Scientist: An aspartate on a strand of our target, a DUF2442 domain-containing protein from the Terrabacteria group, forms a salt bridge with the starting nanobody. Both chains are numbered sequentially, without an antibody scheme.

Target: MERHQLFRVTKFKVVDDYTLRIRFDDGSEQTIDFLPVLYGPVFGPLRDKKLFAQVQLIAYAGCLEWPNGADFDPETLRNWPLYKDAIIANRQMFLEPVI

Nanobody: QVQLVETGGGLVQAGGSLRLSCAASGRTDDINVMAWFRQAPGTEREFVALIIKLLGRQYADSVKGRFVISRDNDKNMAYLQMNSLKSEDTAIYYCGAIRNPGGRNLRSPSSVDYWGQGTQVTVSS

Modelled complex:
Amino acid sequence: MERHQLFRVTKFKVVDDYTLRIRFDDGSEQTIDFLPVLYGPVFGPLRDKKLFAQVQLIAYAGCLEWPNGADFDPETLRNWPLYKDAIIANRQMFLEPVI
Amino acid sequence: QVQLVETGGGLVQAGGSLRLSCAASGRTDDINVMAWFRQAPGTEREFVALIIKLLGRQYADSVKGRFVISRDNDKNMAYLQMNSLKSEDTAIYYCGAIRNPGGRNLRSPSSVDYWGQGTQVTVSS
């Protein structure tokens, strides 16, 4: 059974209204504009710039968390260019009711 | 058409750590949420943690600060790293999978489409 490598966020900086520069424990960085993915009941409220700016690094978990409890998987953040289009494409699934 | 198998349970002393794994097989390409629930004797199955594919995670208040859920999408695996374990964490831990999360209370057992058979975690003092 192979072990999954768990990425950890070690630092971040707010660099624009919805944009963070994020450092990971493998020494890599990502600069991410979150606005296109701020949808649904959990992430949609983060379109409020004041709420978005209150993001914090949660050191024990190695992740970023917003005051409403929203967080992103550090692997998704670390590999953002690979996943961004799929995340945006999932928007309709989270907006449509399940009958 | 989806099978979930949990591993990694066992006996551990209070303050210790365990890592649970959940392997998903079958028709897994449209599984959007993986979750952990637990059930102690005489209680209802309660939410522990969930991870939404490519998005984010949520935790029960009772485990926040101690447990970390993660997911390996390439291997259809979910993990629960449990640290600083307490006797009240003793339970059978169940992996759950949800296909279509929209409009659902994802913290409710009734939203889970597929369950594993569970793995026992016992925390002794």

Colleague: That is target Asp71, paired with nanobody Arg57 in CDR2. Every structure and binding outcome here is computed, not measured. Each variant is compared with the reference, the best design so far.

Scientist: What about N32L+I51V+G56E+G102D? In CDR1, Asn32 rests on target Met93. In CDR2, Ile51 meets target Asp73 and Gly56 skims the Asp71 strand, while Gly102 in CDR3 bonds to the backbone of target Val98.

Colleague: It ranks worse, with no reliable placement. Glutamate near the target's aspartates may be repelled, but no edit is isolated.

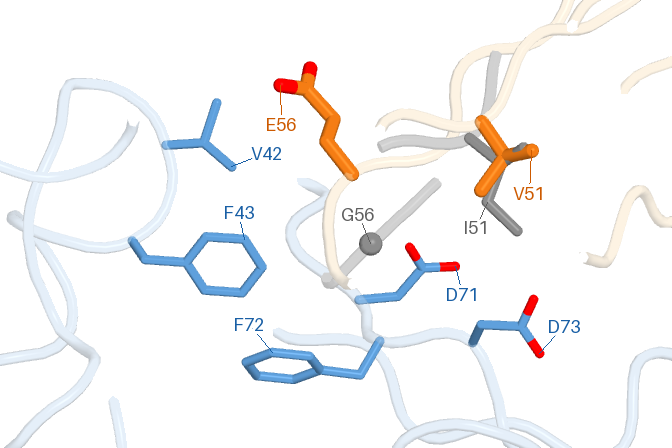
G56E and I51V near target Asp71 and Asp73, with old side chains gray, new ones orange and target residues blue. Only one of the repeated predictions is pictured each time, with dashes for its possible hydrogen bonds; the discussion ignores those that don't recur across predictions.

Scientist: And N32H+L54T? Asn32 touches target Met93; Leu54 in CDR2 lies against target Tyr83 and Ile87, its backbone bonded to Thr76.

Colleague: Predicted binding is weaker, and the pose uncertain. Threonine may cover that hydrophobic patch poorly, though histidine could also be responsible.

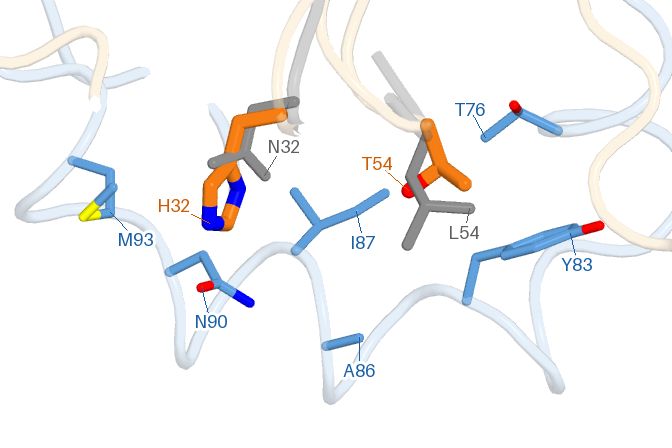
L54T and N32H near target Ile87 and Met93.

Scientist: N32Q+G103K? Asn32 contacts target Met93, and Gly103 in CDR3 grazes target Glu96 and Val98.

Colleague: It comes out ahead in the prediction and becomes the reference. Gln32 keeps Met93 and hydrogen-bonds to target Asn90, plausibly through its longer reach. Lys103 makes only glancing contact, but may share the credit. Nanobody Ile52 and Leu106 also gain target Phe43 and Pro41, respectively.

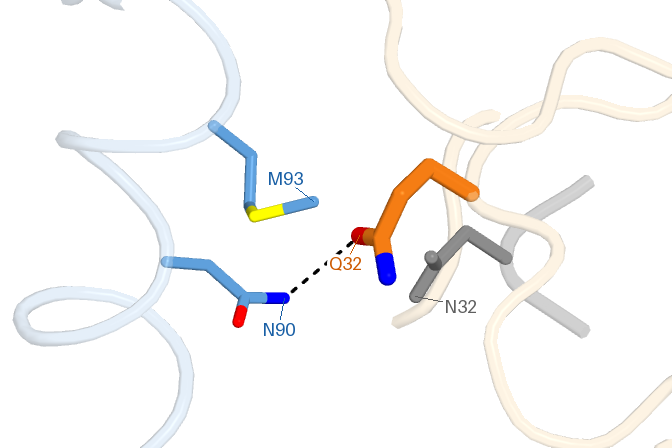
N32Q beside target Asn90 and Met93.

Scientist: Q58K+Y59L, in CDR2? Gln58 leans on target Val42 and bonds to the Asn68 backbone; Tyr59 brushes target Gly69 and Asp71.

Colleague: This is predicted to bind more weakly. Lys58 only skims target Ile99, Leu59 finds no lasting partner, and Gln32 loses its hydrogen bond. Those losses probably explain it.

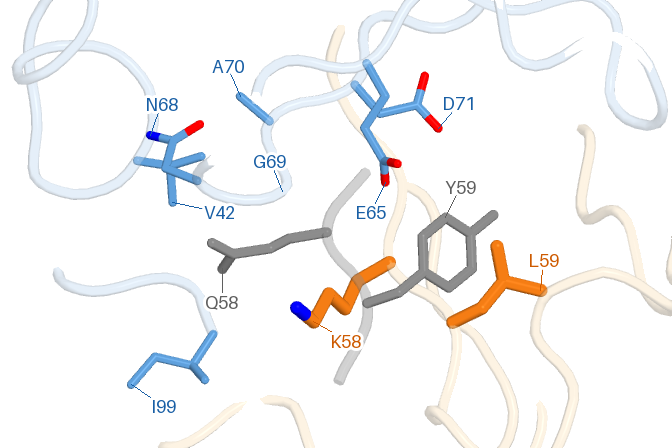
Q58K and Y59L near target Val42, Asn68 and Gly69.

Scientist: G56K+P101G? Gly56 sits lightly by the target strand, and Pro101 in CDR3 rests on target Met93 and Phe94.

Colleague: It ranks far worse, without a dependable pose. Lysine may crowd the strand, or losing proline may loosen CDR3.

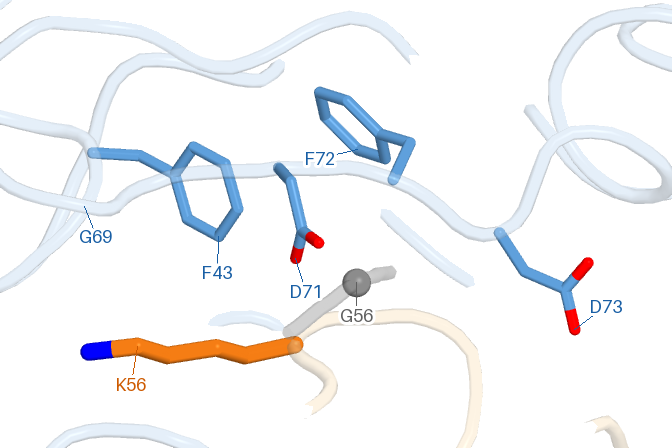
G56K near target Phe43, Asp71 and Asp73.

Scientist: L54N+L55V+Q58Y+K103M? Leu54 covers target Tyr83 and Ile87; Leu55 meets target Tyr39, Phe43, Phe72 and Ile87 and bonds to the Asp73 backbone. Gln58 holds target Val42 and Asn68, while Lys103 is peripheral.

Colleague: Predicted binding is much weaker, and the docking unresolved. Polar asparagine on a hydrophobic patch is one suspect among several.

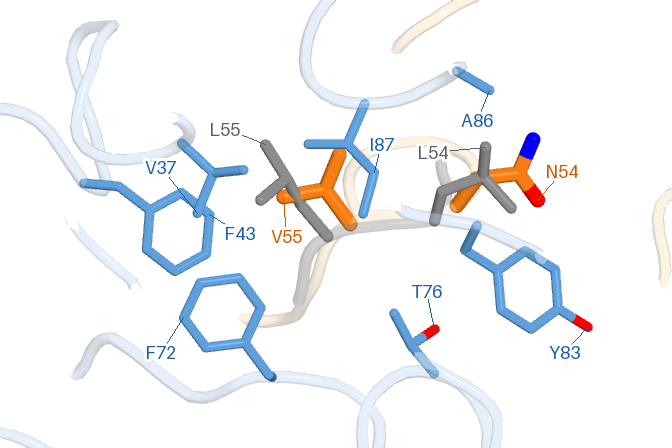
L55V and L54N near target Phe43, Phe72 and Ile87.

Scientist: R57L alone? Arg57 has the salt bridge, packing and backbone bonding with target Asp71.

Colleague: It ranks about the same, so the reference stays. Leucine loses the salt bridge but keeps packing and the bond between backbones, suggesting the charge is dispensable.

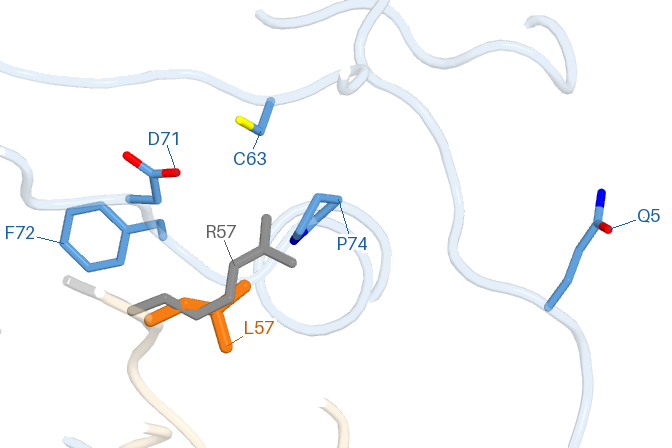
R57L beside target Asp71.

Scientist: L50I+L54I+R57P+R104Y? Leu50 grazes target Val42, Leu54 covers Tyr83 and Ile87, Arg57 grips Asp71, and Arg104 in CDR3 touches Val98.

Colleague: It comes out far behind in the prediction, with no credible pose. Proline lacks a backbone NH and could disrupt strand pairing, although the other edits may contribute.

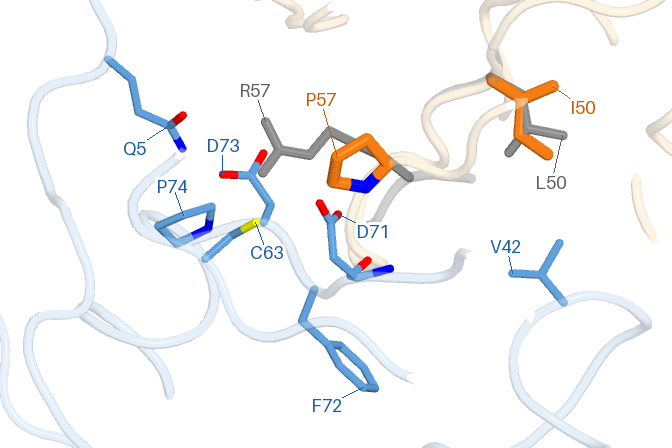
R57P and L50I near target Asp71 and Val42, with the variant overlaid on the earlier pose.

Scientist: L50S+R57K+Y59F+G102R? Leu50 and Tyr59 skim target Val42 and Gly69, Arg57 holds Asp71, and Gly102 now bonds to the target's Met93 backbone.

Colleague: The prediction strongly disfavors it and cannot place it reliably. Since position 57 tolerates leucine, I suspect the bulk at 102 or the smaller side chain at 50.

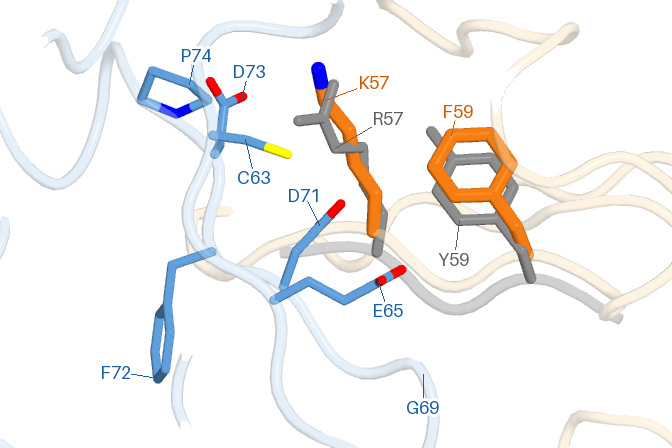
R57K and Y59F near target Gly69 and Asp71.

Scientist: R57A+Q58T+G102L+L106V? The old residues engage target Asp71, Val42 and Asn68, Met93, and Pro41, in that order.

Colleague: It is predicted to destabilize the complex greatly. With no trustworthy pose, the cause is unclear, though trimming side chains may sacrifice packing.

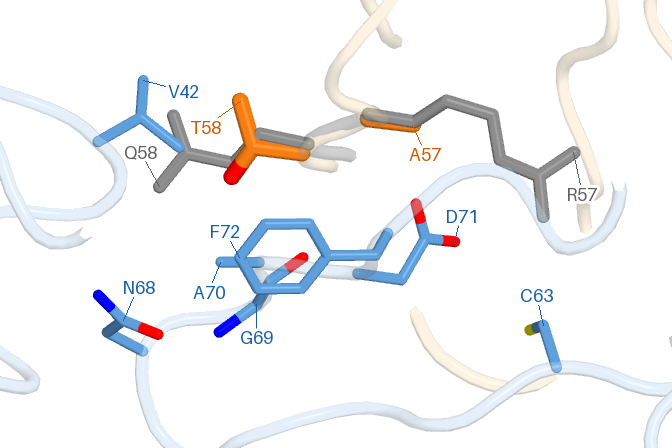
R57A and Q58T near target Val42, Asn68 and Asp71.

Scientist: Q58L by itself, where glutamine touches target Val42 and bonds to Asn68?

Colleague: Predicted binding is essentially unchanged, and we keep Gln58. Leucine settles against target Gly69 instead, perhaps offsetting the lost contacts.

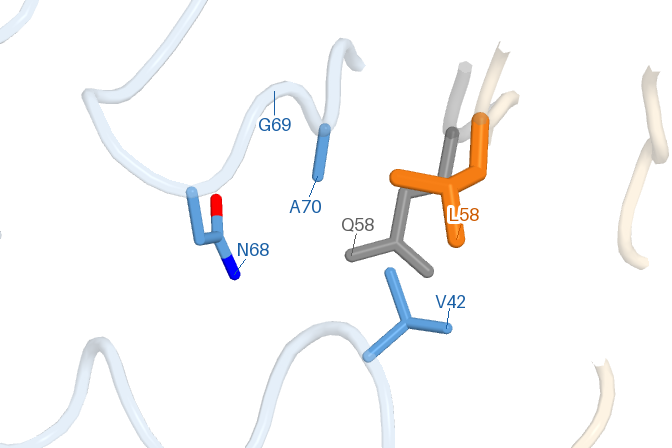
Q58L near target Val42, Asn68 and Gly69.

Scientist: G102I? That glycine's backbone pairs with target Met93.

Colleague: It ranks worse. Isoleucine touches target Met93 and Glu96, but the backbone bond goes and the pose shifts. Despite new contacts elsewhere, Gln32 loses target Asn90, and Ile52 loses Val42 and Phe43. Glycine probably allows a closer approach.

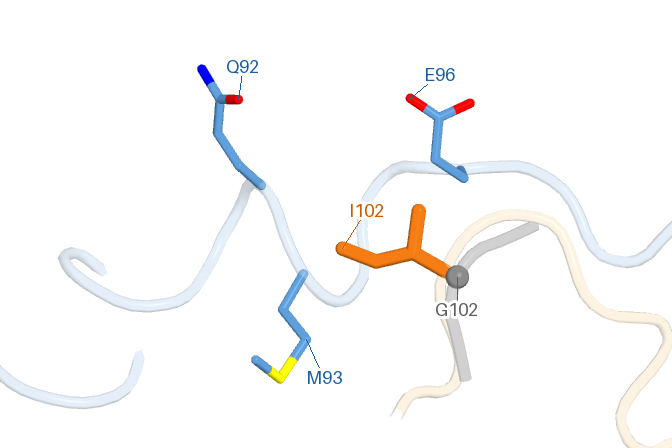
G102I near target Met93 and Glu96, with the old binder overlaid on the new pose.

Scientist: L55W+G102L? Leu55 sits among target Tyr39, Phe43, Phe72 and Ile87, and Gly102 bonds to Met93.

Colleague: It is predicted to bind far more weakly, with no settled pose. Both edits add bulk where room may be scarce.

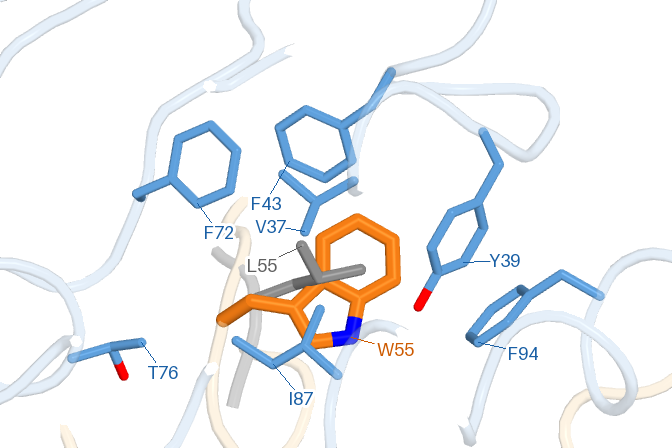
L55W near target Tyr39, Phe43 and Phe72.

Scientist: L54S+L106K? These leucines cover target Tyr83 and Ile87, and Pro41, respectively.

Colleague: It ranks much worse, and its placement is doubtful. Both edits put polar groups where hydrophobic packing was, a likely cost.

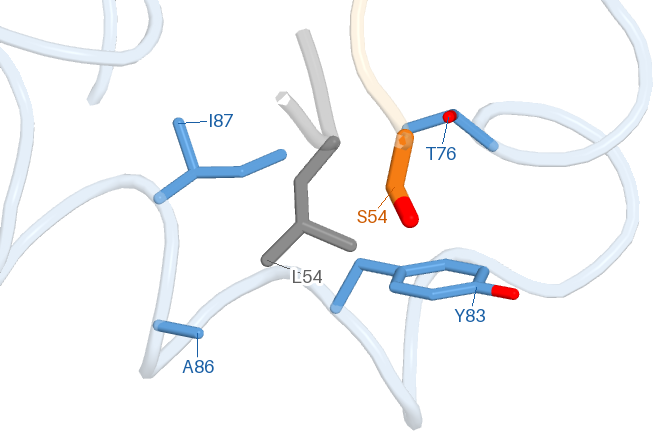
L54S near target Tyr83 and Ile87.

Scientist: L55G? Leu55 has those aromatic neighbors, target Ile87 and the backbone bond to Asp73.

Colleague: It is predicted to stabilize the complex and becomes the reference. Gly55 keeps only the backbone bond. Nanobody Leu54 trades target Tyr83 for Ala86 and Asn90, Arg57 gains target Asp73, and Ile52 leaves Val42 and Phe43. Removing the side chain may let CDR2 reseat more comfortably.

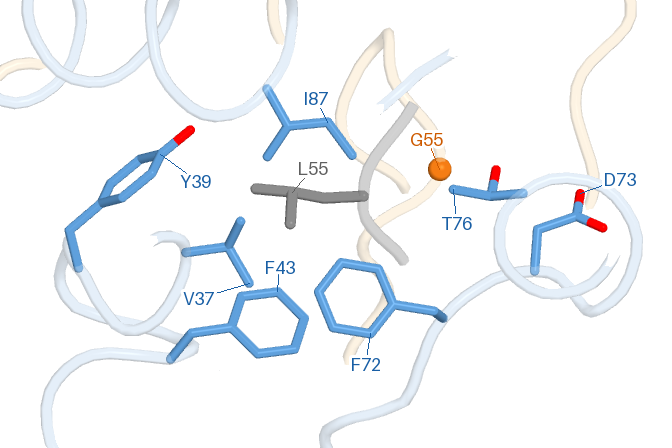
L55G near target Phe43, Phe72 and Asp73.

Scientist: N100R, in CDR3? Asn100 only brushes target Met93.

Colleague: The ranking holds level, leaving the reference unchanged. Arginine skims target Met93, Leu95 and Pro97, apparently too lightly to matter.

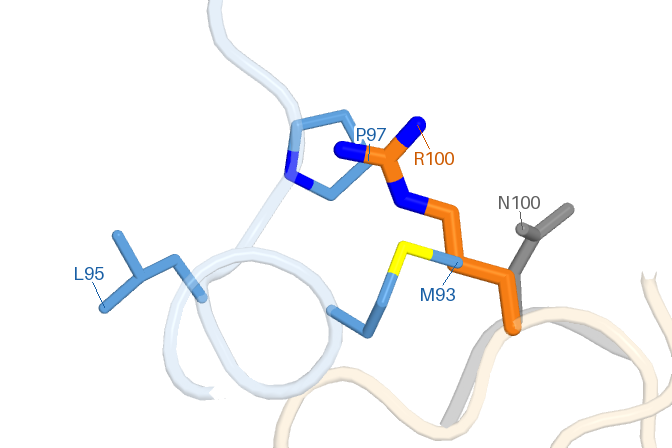
N100R near target Met93, Leu95 and Pro97.

Scientist: L54F+G56K? Leu54 now lies on target Ala86, Ile87 and Asn90, and Gly56 grazes Phe43, Asp71 and Phe72.

Colleague: Predicted binding is far weaker, with no convincing pose. Either larger side chain could crowd CDR2 off the target.

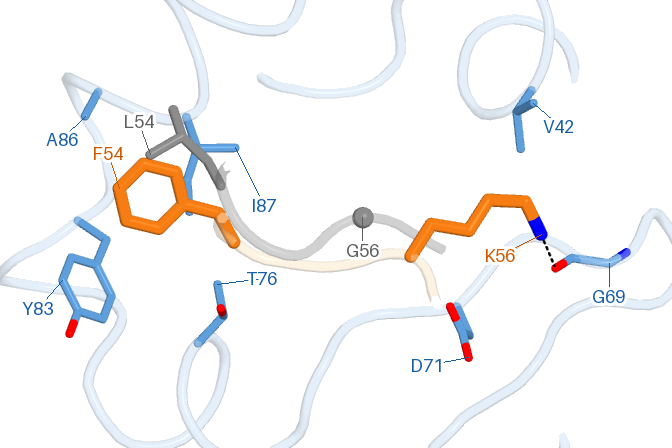
L54F and G56K near target Ile87 and Asp71.

Scientist: K53Y+Y59F+R99L+N100R? Lys53 in CDR2 has no steady partner, Tyr59 now pairs with the target's Gly69 backbone, and Arg99 and Asn100 skim target Met93.

Colleague: It ranks better and is the new reference. Arg100 now rests on target Met93, Phe59 keeps the backbone bond, and Tyr53 and Leu99 graze target Asn90 and Met93. Leu54 loses Asn90. N100R alone makes no difference, and these modest changes don't clearly explain the gain.

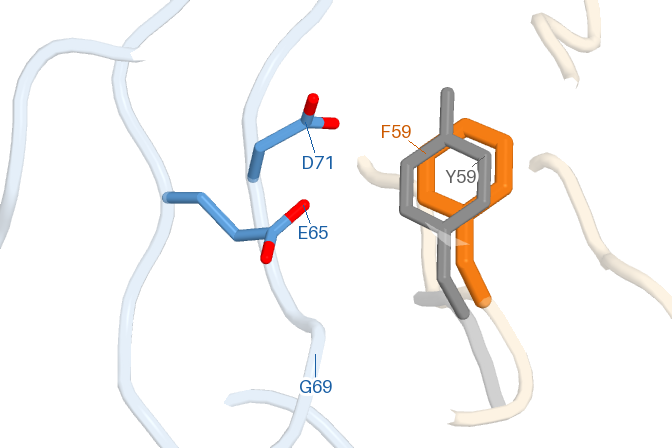
Y59F near target Glu65, Gly69 and Asp71.

Scientist: Q32Y+Y53T+Q58N+R107T? Gln32 holds target Asn90 and Met93; Gln58 contacts target Val42, Asn68, Gly69 and Ala70. Tyr53 and Arg107 brush target Asn90 and Asn68.

Colleague: It falls far behind in the prediction, and no pose is reliable. Losing either glutamine's reach and hydrogen bonding could contribute.

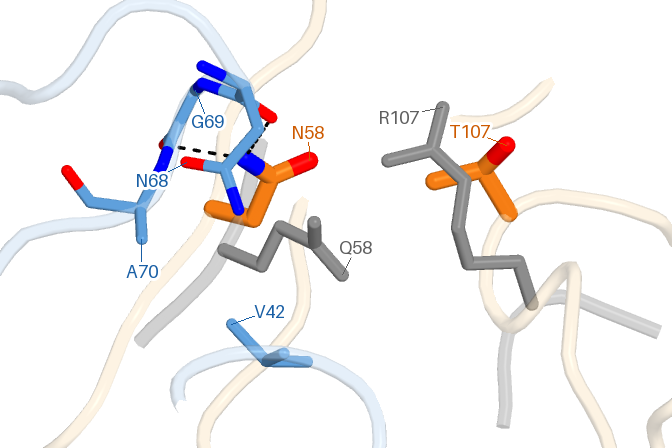
Q58N and R107T near target Val42 and Asn68.

Scientist: Which design is best overall?

Colleague: The one carrying N32Q+K53Y+L55G+Y59F+R99L+N100R+G103K. It ranks far better than the start, with moderate confidence in its predicted interface.

Its sequence: QVQLVETGGGLVQAGGSLRLSCAASGRTDDIQVMAWFRQAPGTEREFVALIIYLGGRQFADSVKGRFVISRDNDKNMAYLQMNSLKSEDTAIYYCGAILRPGKRNLRSPSSVDYWGQGTQVTVSS

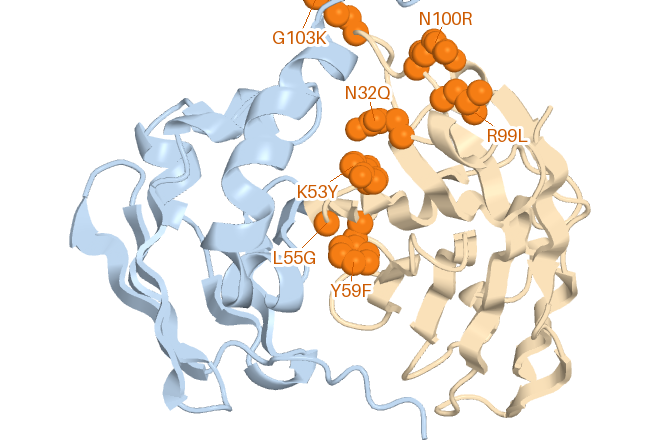
The final complex, with the target pale blue, the nanobody pale orange and changed side chains as orange spheres.

Scientist: So what does this target want?

Colleague: The predictions favor a CDR2 backbone that pairs with the target strand: Gly55 with Asp73, Arg57 with Asp71, and Phe59 with Gly69. Positions 57 and 58 each accept leucine, whereas 55 prefers glycine to leucine. Along the target's helices, the favored design places hydrophobic Leu54 on Ala86 and Ile87, Ile52 and Pro101 on Phe94, and Gln32's amide at Asn90. Gly102 bonds to the target's Met93 backbone, and Leu106 covers Pro41.

The predictions argue against bulk at 102. They also caution against replacing Leu54, putting charged side chains at 56 or proline at 57, though those edits only appear in combinations.